Shaping a minibinder against TnpV

A phenylalanine stands out from a helical face of TnpV, a protein from Bacillota, with leucines, alanines and lysines nearby. A 75-residue minibinder is set against this face. All structures here are model-generated, and every effect on binding is a prediction drawn from them, not a measurement.

Target sequence: MKRKTKKINNHYVVDEIINHDENGYSGEAIELLAKFENYYEDLVSRQEAIIKEMDKLKAENKTNTVKFKQLFANKLNNSANLLILKQFGIH

Starting binder: DDDEEELAEIKQQLEQLLQQFERRAGRHGNDEIADEITYFIEALRSDNVTDDLYEQIFDFLEYIFGDDFIDEFEQ

Backbone model:
Amino acid sequence: MKRKTKKINNHYVVDEIINHDENGYSGEAIELLAKFENYYEDLVSRQEAIIKEMDKLKAENKTNTVKFKQLFANKLNNSANLLILKQFGIH
Amino acid sequence: DDDEEELAEIKQQLEQLLQQFERRAGRHGNDEIADEITYFIEALRSDNVTDDLYEQIFDFLEYIFGDDFIDEFEQ
């Protein structure tokens, strides 16, 4: 992956051409940003879904099941990814 | 059977994840939390892994870190 930004005077700038039309701004840097945003939103959405499923099993007194243990492991794994992003200031 | 294989995979996944959280707790100066996580890792490696052990791990992590597991390690 090629870096799309460089730091100048405490600010990041795009080192590539950005196009502008009636739909907005576009370019390879914009496409890459959208991919990172999609990944972050996917992690958040997955965490919400996992928590809801775990709450359902808790209400059914099914916390000793293989399914619940797998959901908890998945929640921890998803949280680890969110924590890595947070370490880089992405939250 | 299928449950035994699935549980073995979950146990390995949990052990690896707990190691990550142990290291993160240690880097943030949360030595008591890191030590408790070490205890659970060792218990998972033992010959006596029960449903009660999994429940203790889940309860501990939810008590210390909350539902999101994101904010407890920052100081």
């Amino acid at each position: 992956m090629k870096r799309k930004t460089k730091k100048i005077n405490n600010h990041y700038v795009v080192d590539e051409i950005i196009n502008h039309d009636e739909n907005g701004y576009s370019g390879e840097a914009i496409e890459l940003l959208a991919k990172f945003e999609n990944y972050y939103e996917d992690l958040v959405s997955r965490q919400e879904a996992i928590i809801k499923e775990m709450d359902k099993l808790k209400a059914e007194n099914k916390t000793n099941t293989v399914k619940f243990k797998q959901l908890f492991a998945n929640k921890l794994n998803n949280s680890a990814n969110l924590l890595i992003l947070k370490q880089f200031g992405i939250h | 059977d299928d449950d035994e294989e699935e549980l073995a995979e979950i146990k390995q996944q949990l052990e690896q994840l707990l190691q990550q959280f142990e290291r993160r707790a240690g880097r943030h100066g949360n030595d008591e939390i890191a030590d408790e996580i070490t205890y659970f890792i060792e218990a998972l490696r033992s010959d006596n892994v029960t449903d009660d052990l999994y429940e203790q791990i889940f309860d501990f992590l939810e008590y210390i870190f909350g539902d999101d597991f994101i904010d407890e390690f920052e100081q």

That phenylalanine is the target's Phe72. The binder's first helix runs along the target from Val66 to Leu83, while its third lies against Lys69 and Phe72. Each mutant is built on, and compared with, the current lead, initially the starting binder.

Q: What do Arg24Ile in the first helix and Glu55Asn in the third do?

A: By the model, binding is about as likely as before. Arg24 only grazes the target's Leu83 and Gln87, whereas isoleucine rests on Leu83. Asn55 hydrogen-bonds to the target's Asn64, and binder Phe73 reaches Leu83. These additions bring no net gain.

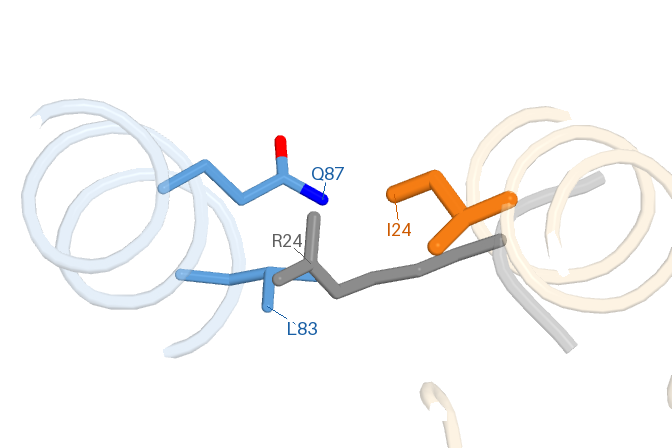
Arg24Ile beside target Leu83 and Gln87, with the old side chain gray, the new one orange and target residues blue. In every panel, a dashed line is a polar contact in that particular model; some don't hold up in repeat predictions, and the text doesn't count them.

Q: How do Leu7Phe and Leu14Met, both in the first helix, fare?

A: The mutant is far less likely to bind, by the model. Leu7 originally sits against the target's Val66 and Lys69, and Leu14 against Ala73. No reliable pose emerges afterward, so the contacts cannot say which substitution is responsible.

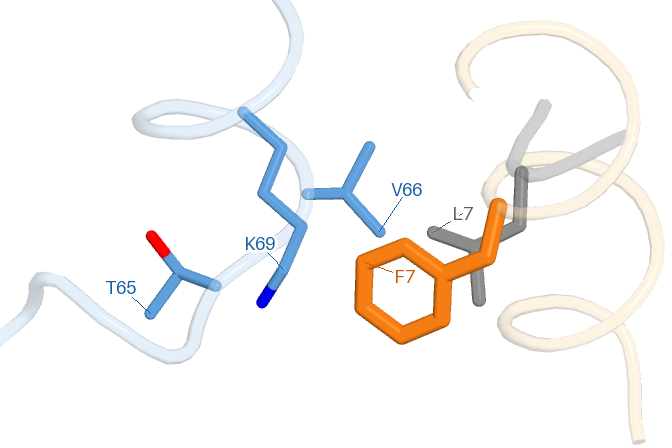
Leu7Phe near target Thr65, Val66 and Lys69.

Q: What about Leu7Arg with the third helix's Leu61Ala?

A: The modelled chance of binding hardly moves. Arg7 keeps the target's Val66 but loses Lys69, and Ala61 keeps Phe72 but loses Leu76. Binder Leu14 and Ile57 now reach Phe72, perhaps compensating.

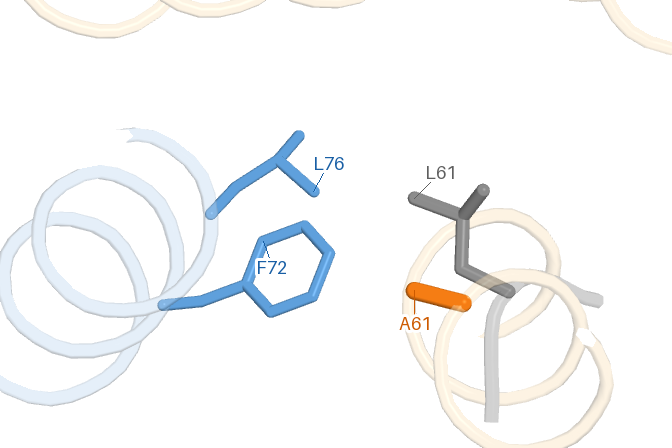
Leu61Ala near target Phe72 and Leu76.

Q: What follows from Asp1Ser, at the binder's tip, and Leu61Ile?

A: This mutant is more likely to bind, by the model, and becomes the current lead. Neither version of residue 1 holds a target contact. Ile61 stays on the target's Phe72 and leaves Leu76, while binder Leu14 gains Phe72. Branched isoleucine may fit the ring better, but alanine gives similar contacts, so these alone do not explain the gain.

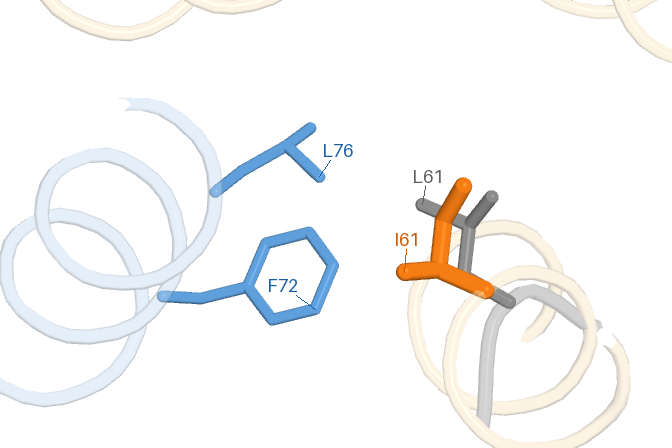
Leu61Ile near target Phe72 and Leu76.

Q: How does Arg24Trp do alongside Glu74Ser, in the binder's tail?

A: The model finds binding neither more nor less likely. In the current lead, Arg24 lies on the target's Leu83 and hydrogen-bonds to Gln87. Tryptophan does both and adds packing on Ile84 and Gln87. Ser74, like the glutamate, touches the target's Lys86.

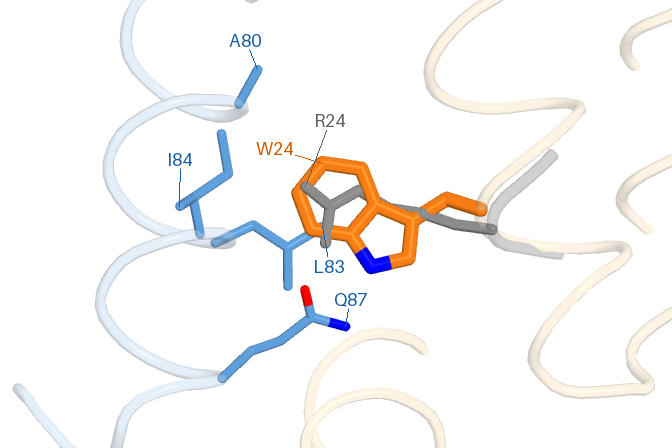
Arg24Trp near target Leu83, Ile84 and Gln87.

Q: What happens when Leu7Arg is paired with Leu14Met?

A: Binding becomes much less likely, by the model. Beforehand, Leu7 just brushes the target's Lys69, while Leu14 nestles against Phe72 and Ala73; afterward there is no dependable pose. Leu14Met appears in both collapses, and Arg7 is tolerated in another pairing, so methionine is the likelier cause. Its longer, flexible chain may fit this spot poorly.

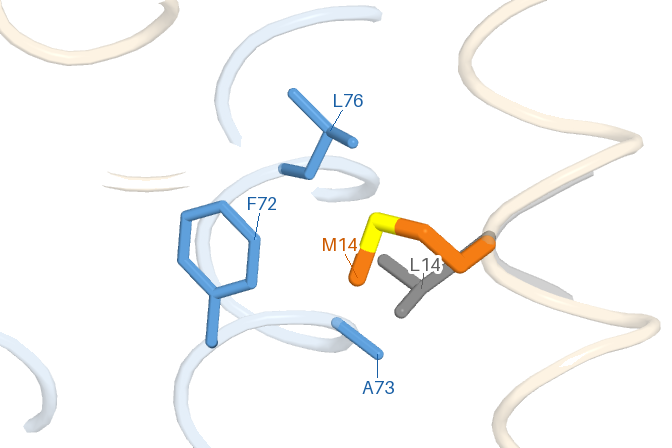
Leu14Met near target Phe72, Ala73 and Leu76.

Q: What do the first helix's Leu17His and the tail's Glu74Arg bring?

A: The model rates this mutant less likely to bind. His17 keeps leucine's contacts with the target's Leu76 and Asn77, but sets a polar ring against a greasy side chain. Arg74 loses the target's Lys86, plausibly through charge repulsion, and binder Gln13 slips off Ala73. Either substitution could be costly.

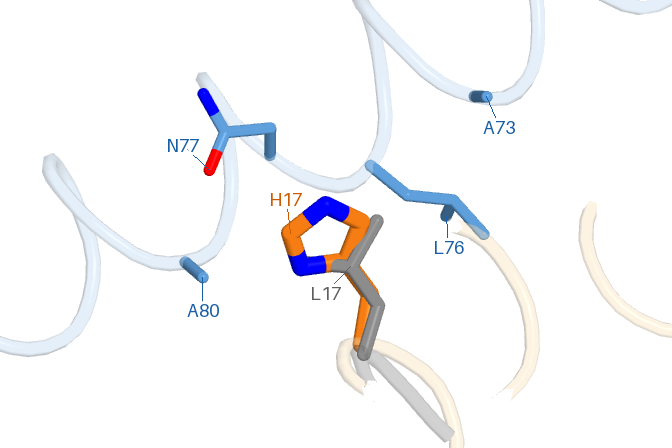
Leu17His near target Leu76 and Asn77.

Q: How do Glu6Trp and Ile10Met, early in the first helix, turn out?

A: They leave the design far less likely to bind, by the model. In the current lead, Glu6 touches the target's Val66, and Ile10 lies against Lys69 and Gln70. The mutant has no trustworthy pose. Tryptophan's bulk or the loss of isoleucine's compact shape could be to blame.

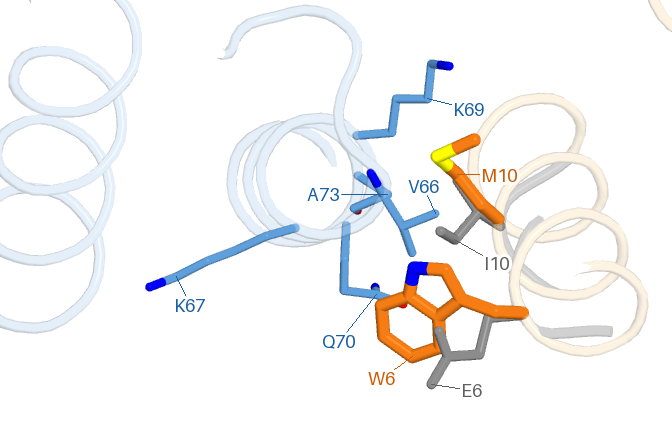
Ile10Met and Glu6Trp, laid onto the earlier design's pose, near target Val66, Lys69 and Gln70.

Q: What comes of Gln20Phe in the first helix and Phe69Glu in the tail?

A: By the model, binding is more likely, and this mutant takes over as the current lead. Gln20 scarcely reaches the target's Ala80, but phenylalanine covers both Ala80 and Ile84, and binder Phe21 gains Ser79. Binder residue 69 has no stable contact just before or after the change. Covering the hydrophobic patch probably helps, though neither substitution is tested alone.

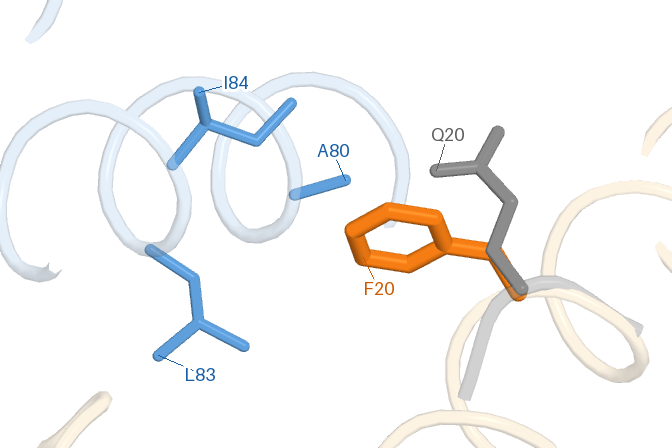
Gln20Phe near target Ala80, Leu83 and Ile84.

Q: What is the effect of Asp3Glu in the first helix with Tyr54Phe in the third?

A: Predicted binding stays about level. Binder residue 3 still touches the target's Val66, and residue 54 still leans on Lys69. The tyrosine's hydroxyl appears dispensable.

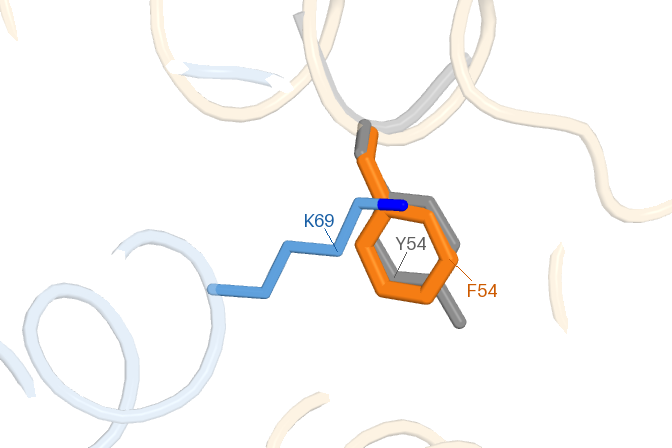
Tyr54Phe beside target Lys69.

Q: And Leu7Thr with the third helix's Phe58Tyr?

A: This mutant is about as likely to bind as the current lead, by the model. Thr7 loosens leucine's hold on the target's Val66. Binder Phe58 touches the target's Met54, Lys58, Phe68 and Phe72; tyrosine keeps only the two rings. Binder Glu69 gains a salt bridge to Lys75 and a hydrogen bond to Ser79, possibly offsetting those losses.

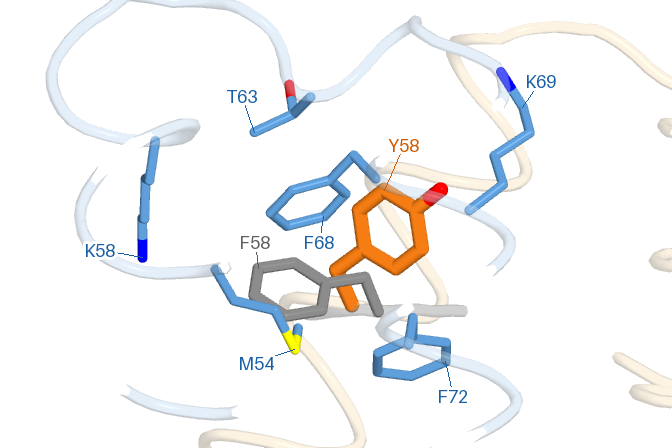
Phe58Tyr near target Met54, Lys58, Phe68 and Phe72.

Q: Where do Leu17Thr and Tyr54Glu leave the design?

A: It is less likely to bind, by the model. Thr17 keeps the target's Leu76 but loses Asn77, while Glu54 stays on Lys69 and adds a salt bridge. Binder Gln13 gains hydrogen bonds and Leu18 reaches Leu76, but Arg24, Phe58 and Ile61 each lose packing. The new polar bonds seem not to repay the lost hydrophobic surface.

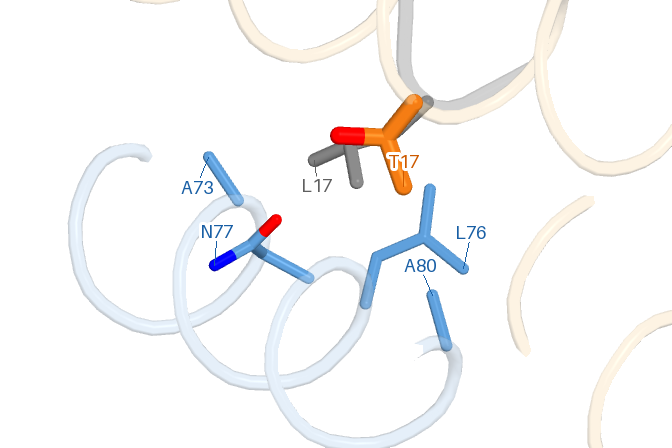
Leu17Thr near target Leu76 and Asn77.

Q: What if Leu7Phe accompanies Phe58Tyr?

A: The model sees little change in the likelihood of binding. Phe7 extends from the target's Val66 to Thr65 and Lys69, and Tyr58 again keeps only Phe68 and Phe72. Tolerance of Phe7 here further implicates Leu14Met in the earlier collapses.

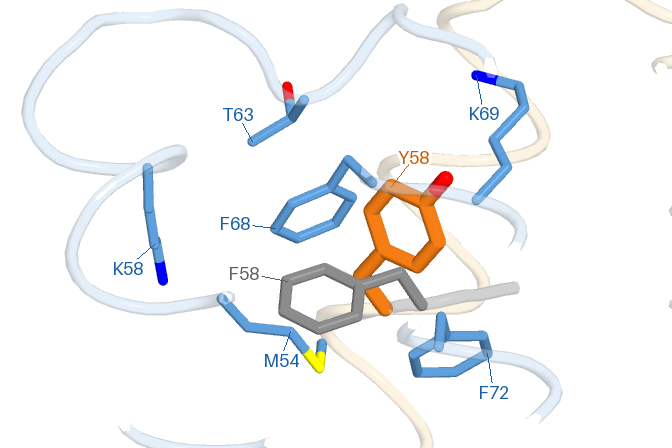
Phe58Tyr near target Met54, Lys58, Phe68 and Phe72.

Q: How do Tyr54Leu and Ile57Val, both in the third helix, perform?

A: The modelled likelihood of binding falls. Leu54 barely reaches the target's Lys69, where tyrosine packed, and the shorter Val57 loses Phe72. Despite some gains elsewhere, binder Leu14 leaves Phe72 and Ala73, and Phe21 leaves Leu76, suggesting a looser hydrophobic center.

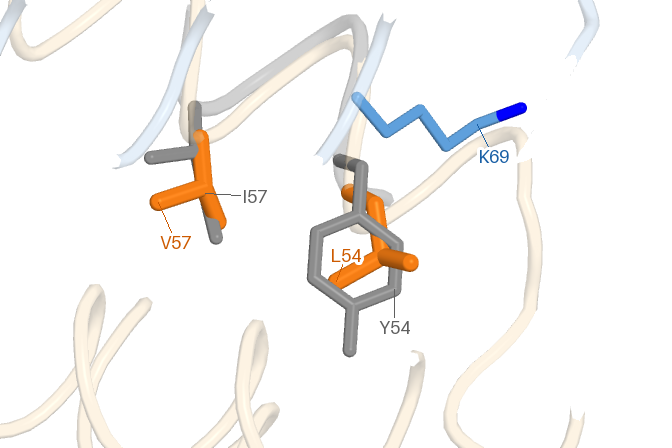
Tyr54Leu and Ile57Val near target Lys69, with the old binder laid onto the new pose.

Q: What results from Phe20Trp with Phe58Val?

A: By the model, this pair makes binding less likely. Trp20 keeps the target's Ala80 and Ile84 and adds Leu83. Val58 retains only Phe72, giving up the target's Met54, Lys58 and Phe68. Since tyrosine is tolerated at binder position 58, losing the ring is the more plausible cost.

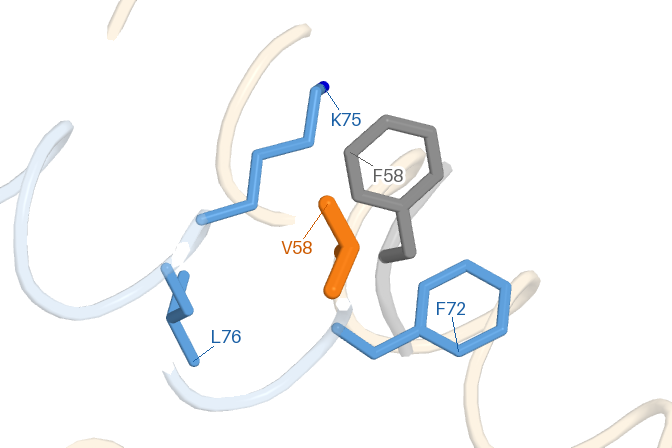
Phe58Val near target Phe72, Lys75 and Leu76, with the old binder laid onto the new pose.

Q: What do Glu55Ala and the tail's Ile70Arg do?

A: The mutant is roughly as likely to bind, by the model. Ala55 drops a hydrogen bond to the target's Thr63, Arg70 gives up Leu83, and binder Asp71 loses its salt bridge to Lys86. These peripheral contacts appear to matter little.

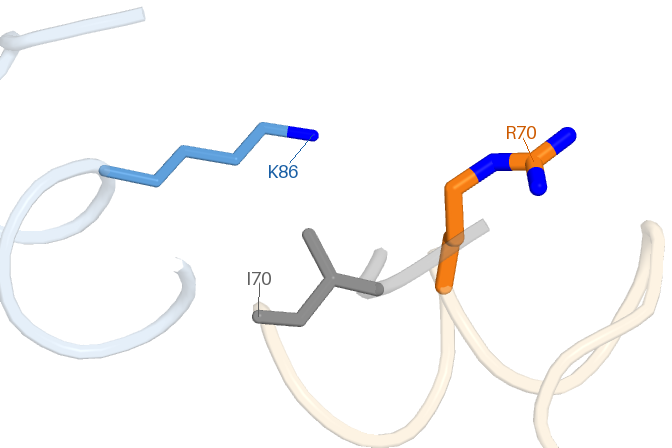
Ile70Arg near target Lys86, with the old binder laid onto the new pose.

The best design overall carries Asp1Ser, Gln20Phe, Leu61Ile and Phe69Glu. By the model, it is far more likely to bind than the starting binder, and its interface is confidently predicted.

Final binder: SDDEEELAEIKQQLEQLLQFFERRAGRHGNDEIADEITYFIEALRSDNVTDDLYEQIFDFIEYIFGDDEIDEFEQ

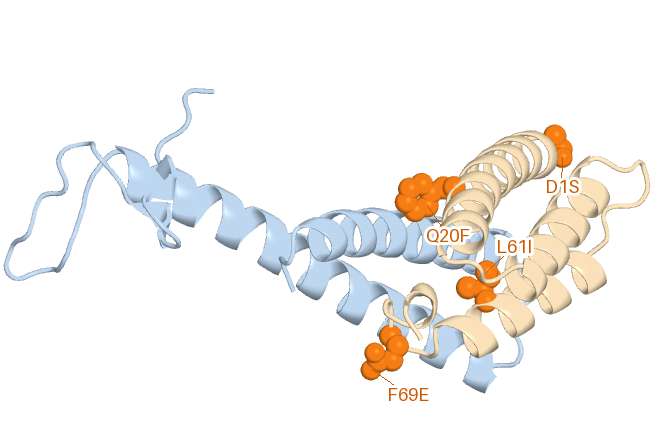
The final complex, with the target pale blue, the binder pale orange and side chains that differ from the start as orange spheres.

The predictions favor a binder that surrounds the target's Phe72 with hydrophobic side chains: leucine at binder position 14, isoleucines at 57 and 61, and an aromatic ring at 58. They also favor Leu17 against the target's Leu76, Phe20 over Ala80 and Ile84, and a ring at 54 against Lys69. Binder positions 7, 24 and 55 accept varied chemistry.

Because substitutions come in pairs, the cautions are inferences. The predictions argue against methionine at binder position 14, combining Trp6 with Met10, polar residues at 17, and smaller side chains at 54, 57 or 58. They favor well-fitted hydrophobic packing at the center over extra polar bonds at the rim.